The target was a nuclear transport factor 2 family protein from Streptomyces.

Target sequence: ARLNGDDALANRALTDASATAAVSGDVSNALSKVFSYAPEDPGVTARDADELLAGRAREQYRQLFGQIQQRVVSQELTLTTHVVRAGVVRLDGDDATLLVLLDQVTERKGEDPASVGAQLSVTAEKQDGQWRITDLKSR

Starting minibinder sequence: MQDMLMEFKPLFKAIAEYEARKKGGTVKNFNPTVEPTEDGKWVIIKLEFILKVGDKEEPMTFKFQNQ

Modelled complex:
Amino acid sequence: ARLNGDDALANRALTDASATAAVSGDVSNALSKVFSYAPEDPGVTARDADELLAGRAREQYRQLFGQIQQRVVSQELTLTTHVVRAGVVRLDGDDATLLVLLDQVTERKGEDPASVGAQLSVTAEKQDGQWRITDLKSR
Amino acid sequence: MQDMLMEFKPLFKAIAEYEARKKGGTVKNFNPTVEPTEDGKWVIIKLEFILKVGDKEEPMTFKFQNQ
């Protein structure tokens, strides 16, 4: 019957697309927040990192935090990170691996922005209904 | 840790460029690295690069220590 074939294709496509969109969205949101930094809001990024990172990534971020914040404020630097593309490489239950392309823009007051691209592999885990970044590797 | 540091590389490069401009120069071969402190509680960030002032080049290292 038509229901059997149509339901199987629709369920698999919807299920895969929905799960892929969720992890891609959560990881993209996390990367944009934790790798963006502004001198007027020095404490917000640290709070975001505690929510959006877990495991090894959270610990490594905490160890770097104070030095980043100090220099951002002293030199009035802004770092803005945009996710250009996020591809889910593996999605297995509550574990995922993604390949992500970033565009990062630095700006100092009164100077032209500078832009650079970056690639990274992201490991994420779903915790309490939300995907959190647990590890990353620069490519 | 090095991988996490690399996601802040553009920020640290901008910092190095600022310091180089104060010395009348530019930055070449920018390479940030990180190593743990002896107690393992914090890290030391090193910004290594070549300072170029005209035709002269010299290696430079800035160290950032935990608070």
């Amino acid at each position: 019957a038509r229901l059997n074939g149509d339901d199987a294709l629709a369920n698999r496509a919807l299920t895969d697309a929905s799960a892929t969109a969720a992890v891609s969205g959560d990881v993209s949101n996390a990367l944009s927040k934790v790798f963006s930094y502004a001198p007027e809001d020095p404490g917000v990024t640290a709070r975001d990192a505690d929510e959006l990172l877990a495991g090894r990534a959270r610990e490594q971020y905490r160890q770097l935090f104070g030095q980043i914040q100090q220099r951002v404020v002293s030199q009035e630097l802004t770092l803005t990170t945009h996710v250009v593309r996020a591809g889910v490489v593996r999605l297995d239950g509550d574990d995922a691996t993604l390949l992500v392309l970033l565009d990062q823009v630095t700006e100092r007051k009164g100077e032209d922005p500078a832009s650079v691209g970056a690639q990274l592999s992201v490991t994420a885990e779903k915790q309490d209904g939300q995907w959190r970044i647990t590890d990353l590797k620069s490519r | 840790m090095q991988d996490m540091l690399m996601e802040f590389k553009p920020l640290f490069k901008a910092i190095a460029e600022y310091e180089a401009r104060k010395k009348g120069g530019t930055v070449k071969n920018f390479n940030p690295t990180v190593e743990p402190t002896e107690d393992g509680k914090w890290v030391i960030i090193k910004l290594e690069f070549i300072l170029k002032v005209g035709d002269k080049e010299e290696p430079m290292t800035f160290k950032f220590q935990n608070q």

All structures and binding effects described here were computed, and none was checked by experiment.

The first step, F to W at binder position 64, was predicted to be strongly deleterious relative to the starting design, the initial reference. F64, on strand 4, had rested against target R71, whereas the variant could not be placed reliably on the target. The larger ring may not have fitted.

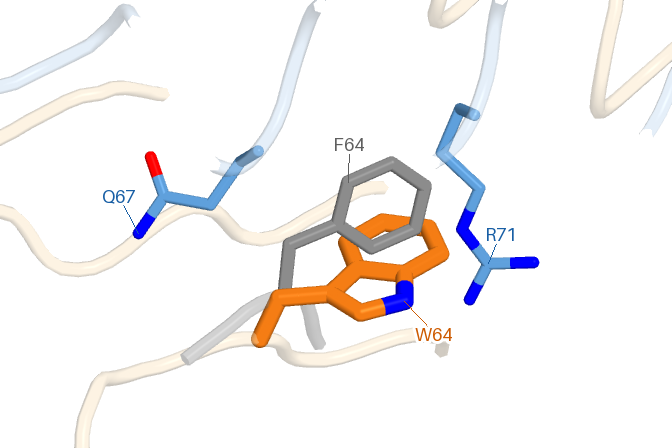
F to W at position 64, overlaid on the reference pose near target Q67 and R71, with the old side chain gray, the new one orange and target residues blue. In every panel, a dashed line is a polar contact in that particular model; some don't hold up in repeat predictions, and the text doesn't count them.

F to L at position 64 was predicted to be neutral and was not kept. Leucine still met target R71, suggesting that this contact did not need an aromatic ring. Elsewhere, binder F8 reached target Y37 and binder V43 reached target L64.

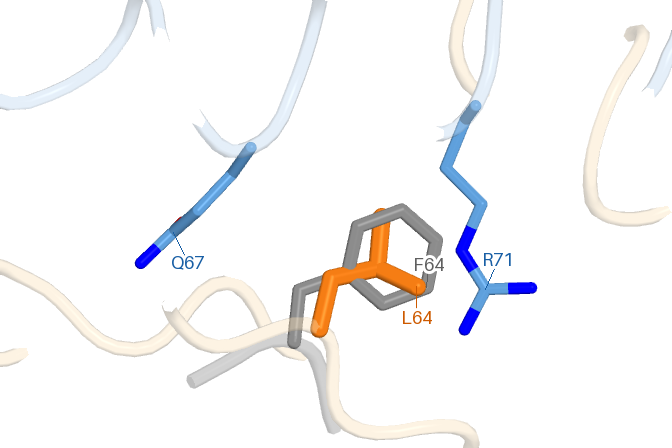
F to L at position 64, beside target Q67 and R71.

With F to D at position 64, predicted affinity decreased sharply. Aspartate could in principle pair with target R71, but no dependable binding mode emerged. Nonpolar contact with the arginine's long side chain probably mattered more than an opposite charge.

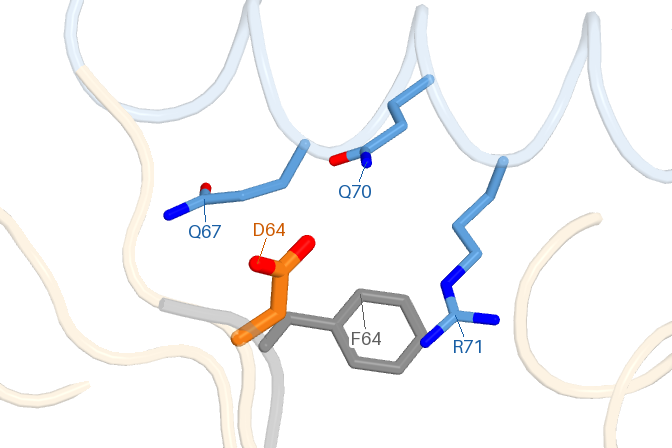
F to D at position 64, overlaid on the reference pose near target Q67, Q70 and R71.

The replacement of M to Y at position 1 was predicted to be deleterious. The terminal methionine had touched target Q60, Q63 and L64; tyrosine added a hydrogen bond to Q63 but left L64. Binder E7, F8 and I15 also lost contact with target S138, L79 and L77, respectively, which new packing elsewhere apparently did not offset.

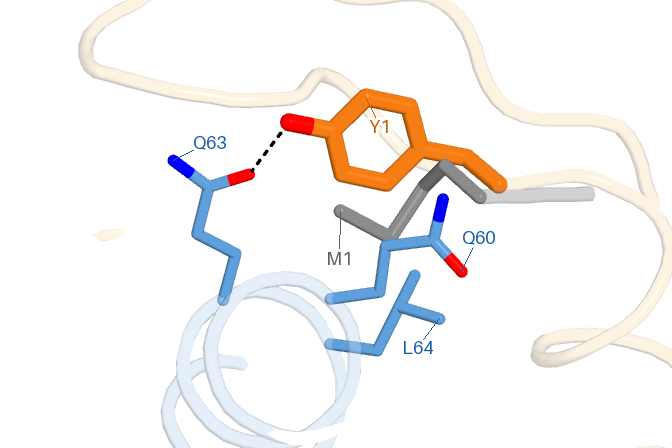
M to Y at position 1, with target Q60, Q63 and L64.

I to A at position 15 greatly decreased predicted affinity. From helix 1, isoleucine had reached target R71, Q75 and L77. Alanine was probably too short to fill that space, and the variant's position on the target was uncertain.

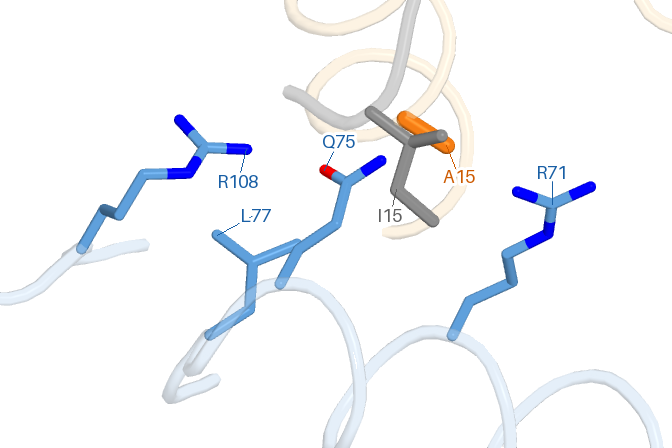
I to A at position 15, overlaid on the reference pose near target R71, Q75, L77 and R108.

The next step, M to T at position 1, was predicted to be deleterious and gave no well-defined complex. Taken with the tyrosine result, this suggested that a long, flexible, nonpolar side chain suited the patch around target L64.

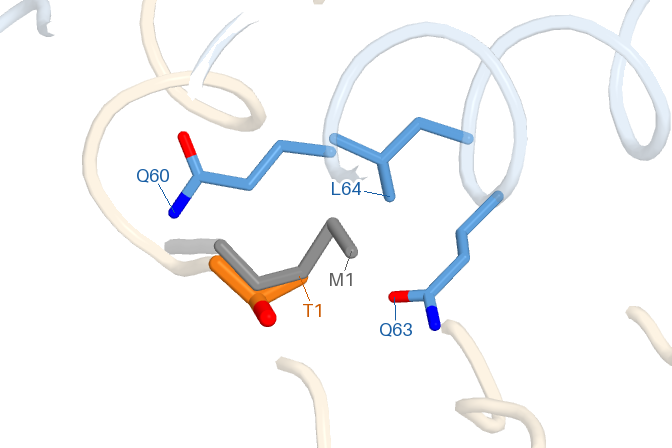
M to T at position 1, with target Q60, Q63 and L64.

F to N at position 8 was predicted to be highly deleterious. F8, on helix 1, had sat among target F35, Y61, I68 and L79. A small polar amide was presumably a poor match for that hydrophobic pocket, and the variant had no reliable placement.

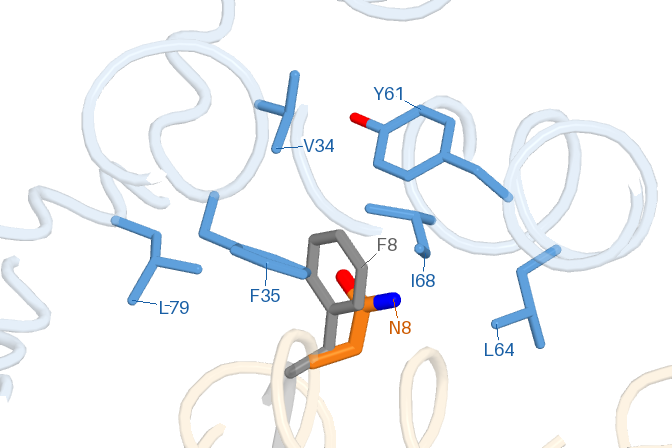
F to N at position 8, overlaid on the reference pose near target F35, Y61, I68 and L79.

One step combined M to R at position 1, E to R at position 7 and F to A at position 8, and predicted affinity decreased steeply. The original residues had covered a largely nonpolar surface including target F35, Y61, L64 and L120. No trustworthy arrangement remained. Losing the F8 ring was a plausible cause, but the three effects could not be separated.

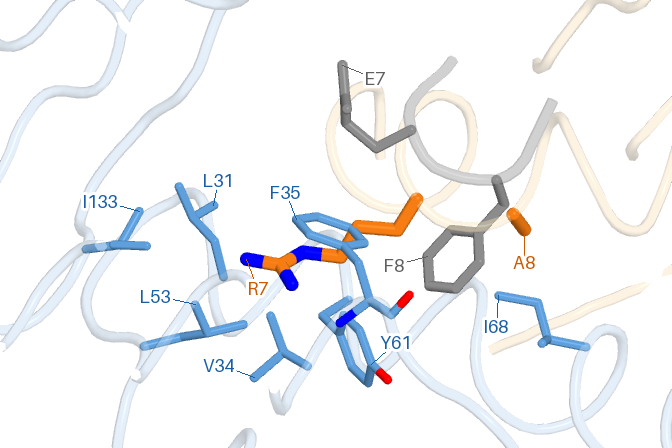
E to R at position 7 and F to A at position 8, overlaid on the reference pose near target F35, Y61 and I68.

F to K at position 8 was predicted to be strongly deleterious, leaving the binding mode unresolved. Despite its long hydrocarbon stem, lysine would have brought a charge toward target F35, Y61 and I68, where burial was probably costly.

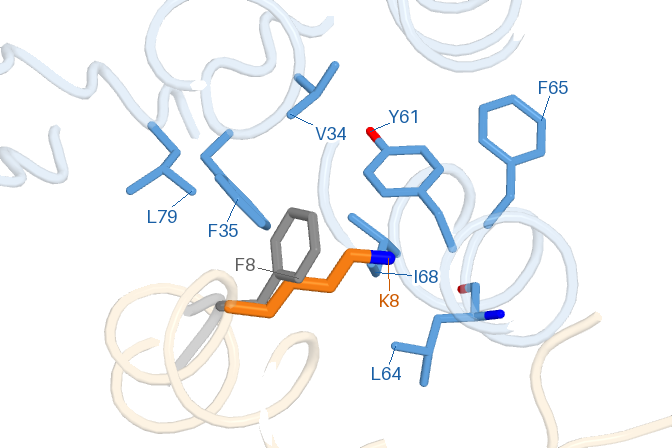
F to K at position 8, overlaid on the reference pose near target F35, Y61, F65 and I68.

E to Q at position 7 was predicted to be beneficial, and this variant became the reference. Glutamine kept this helix 1 position's packing against target F35 and L120 and its backbone hydrogen bond to target Q104, but lost the hydrogen bond to target S138. Removing a charge beside nonpolar residues may have outweighed that loss. Binder F8 also exchanged target L79 for Y37.

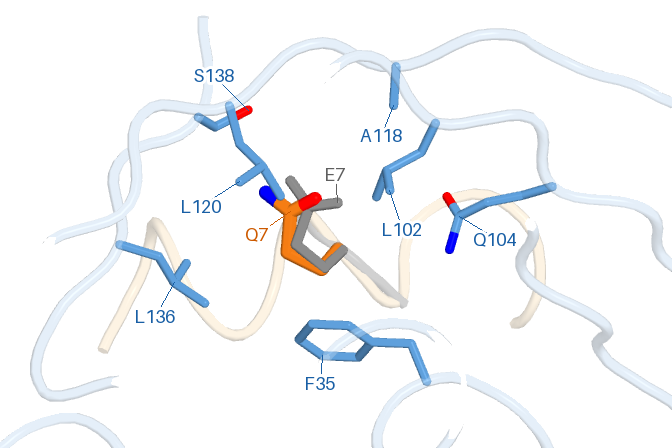
E to Q at position 7, with target F35, Q104, L120 and S138.

Together, M to Y at position 1, D to N at position 3 and I to H at position 15 greatly decreased predicted affinity. In the reference, M1 had met target L64, D3 had hydrogen bonded to the target S138 backbone, and I15 had touched target R71, Q75 and L77. The new contacts were uncertain. Tyrosine alone had been unfavorable earlier, but each replacement's share here was unknown.

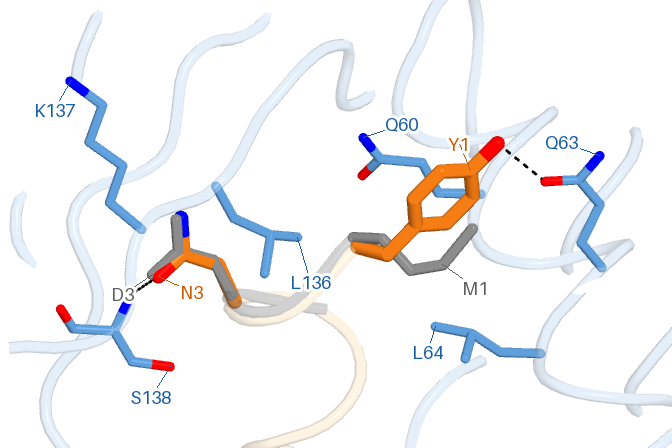
M to Y at position 1 and D to N at position 3, with target Q63, L64, K137 and S138.

A step joining A to P at position 14, W to T at position 42 and F to L at position 64 was predicted to be deleterious. A14 had touched target L77 and made a backbone hydrogen bond to target R108; proline met target L79 instead. The binder shifted, and its M1 lost target Q60, Q63 and L64. Position 42 still had no stable partner, while position 64 retained target R71. Proline well inside helix 1 may have distorted it, although it was not tested alone.

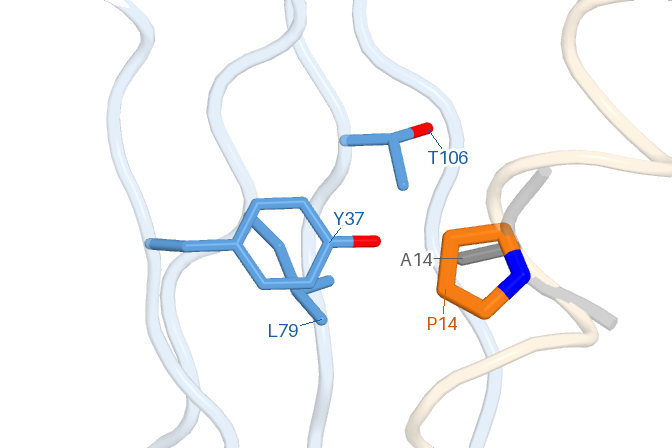
A to P at position 14, with the old binder overlaid on the new pose near target Y37, L79 and T106.

P to W at position 10 decreased predicted affinity. Proline, in helix 1, had lain against target Q104 and V116, while tryptophan retained only V116. This surface seemed to favor the compact ring.

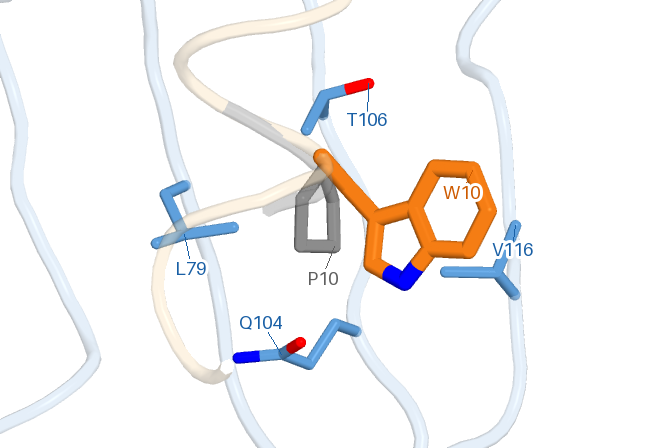
P to W at position 10, with target L79, Q104, T106 and V116.

With Q to P at position 7, predicted affinity increased, giving a new reference. Proline kept the target F35 contact and the backbone hydrogen bond to target Q104, though not the L120 contact. Binder D3 and F64 gained backbone hydrogen bonds to target S138 and Q67, respectively, and binder F12 reached target R71, while binder I45 left target L64. A small nonpolar residue probably suited the site, and proline is often easier to accommodate near a helix's start.

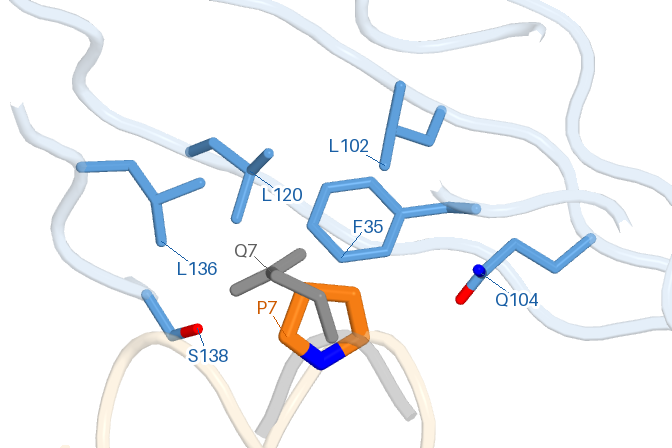
Q to P at position 7, with target F35, Q104, L120 and L136.

The combination of F to L at position 12, W to T at position 42 and F to L at position 64 was predicted to be beneficial, and all three entered the reference. L12, on helix 1, kept target I68 but released R71. In a loop, T42 hydrogen bonded to target Q67, where tryptophan had made no lasting contact. Binder L64 stayed against target R71 but lost the backbone bond to Q67. Binder L5 and F8 gained target L64, and F8 also reached target F65. The helix may have seated more closely, but no single replacement could be credited.

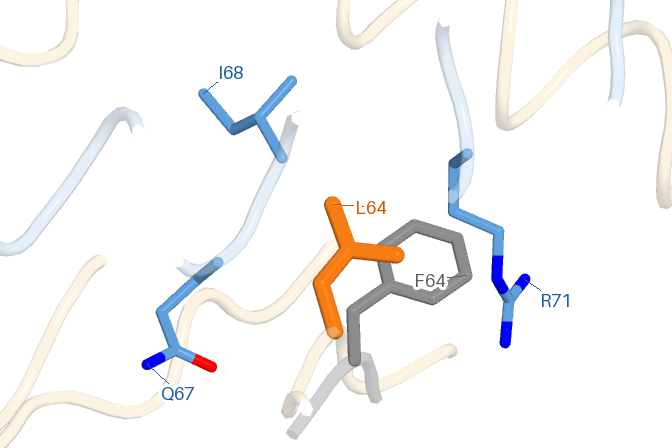
F to L at position 64, with target Q67, I68 and R71.

D to N at position 3 was predicted to be neutral, so the reference stood. Early in helix 1, asparagine lost target L136 but preserved the K137 contact and the hydrogen bond to the S138 backbone. The negative charge appeared dispensable.

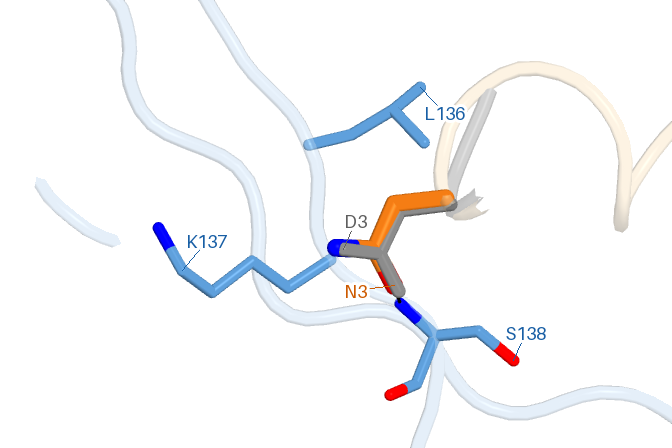
D to N at position 3, with target L136, K137 and S138.

P to V at position 7 left predicted affinity about the same and was not adopted. In this reference, proline touched target F35, L120 and L136. Valine kept F35, L120 and the backbone hydrogen bond to target Q104, suggesting that compact nonpolar character mattered more than proline's rigidity.

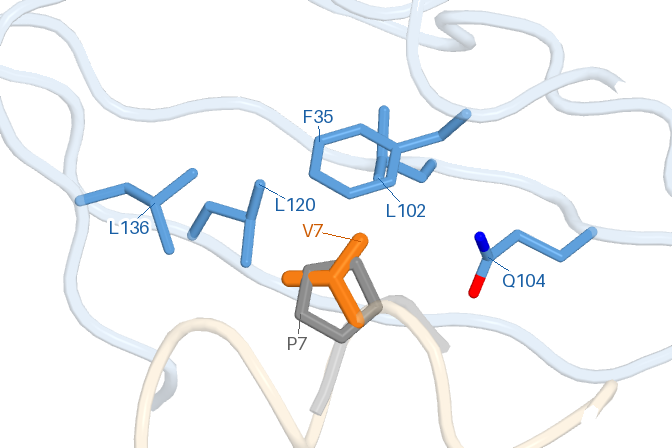
P to V at position 7, with target F35, Q104, L120 and L136.

A to E at position 14 was predicted to be neutral, and alanine stayed. Glutamate preserved alanine's contacts and added a hydrogen bond to target T106 and a salt bridge with target R108. Repulsion from nearby target E111, or the cost of shedding water, may have cancelled those gains.

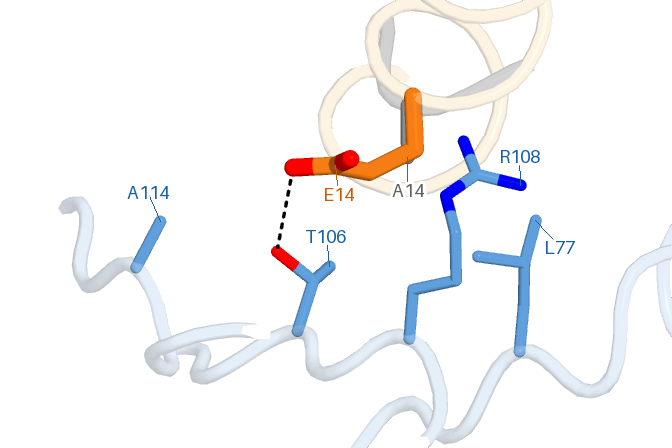
A to E at position 14, with target L77, T106 and R108.

With Y to N at position 18, predicted affinity was essentially unchanged, and the reference was retained. Tyrosine, on helix 1, had leaned against target Q75 and R108, while asparagine reached only Q75. The ring's contact with R108 seemed to contribute little.

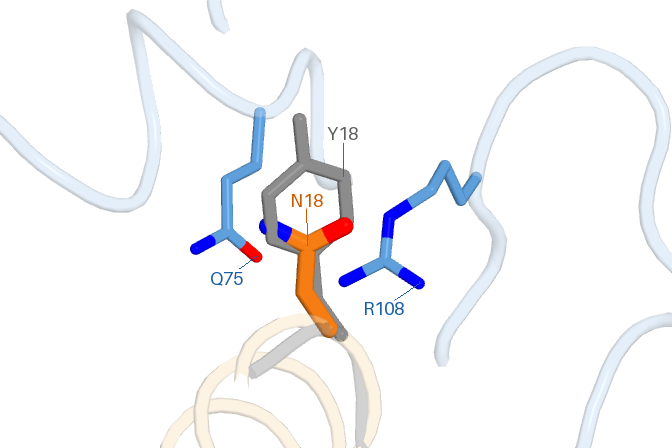
Y to N at position 18, with target Q75 and R108.

The best design overall carried E to P at position 7 (by way of Q), F to L at position 12, W to T at position 42 and F to L at position 64. Its interface was modelled with confidence, and its predicted affinity was far above that of the start.

Final sequence: MQDMLMPFKPLLKAIAEYEARKKGGTVKNFNPTVEPTEDGKTVIIKLEFILKVGDKEEPMTFKLQNQ

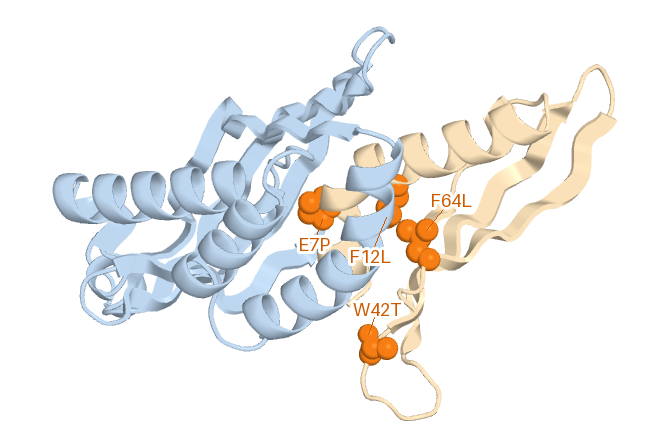
The final complex, with the target pale blue, the binder pale orange and side chains that differ from the start as orange spheres.

The predictions favored a nonpolar face on binder helix 1. F8 occupied the pocket around target F35, Y61 and I68, and I15 supplied bulk against target R71 and Q75. Binder M4 and L11 lay on the same face but were never varied. Methionine was preferred at position 1, compact proline or valine at 7, and proline over tryptophan at 10. Position 64 accepted phenylalanine or leucine against target R71, with leucine favored in combination with binder L12 and T42. Asparagine at 3 or 18 and glutamate at 14 were tolerated without gain. The predictions argued against polar or charged residues at 8, charge at 7, shortening position 15, tyrosine or threonine at 1, tryptophan or aspartate at 64 and, less certainly, proline at 14.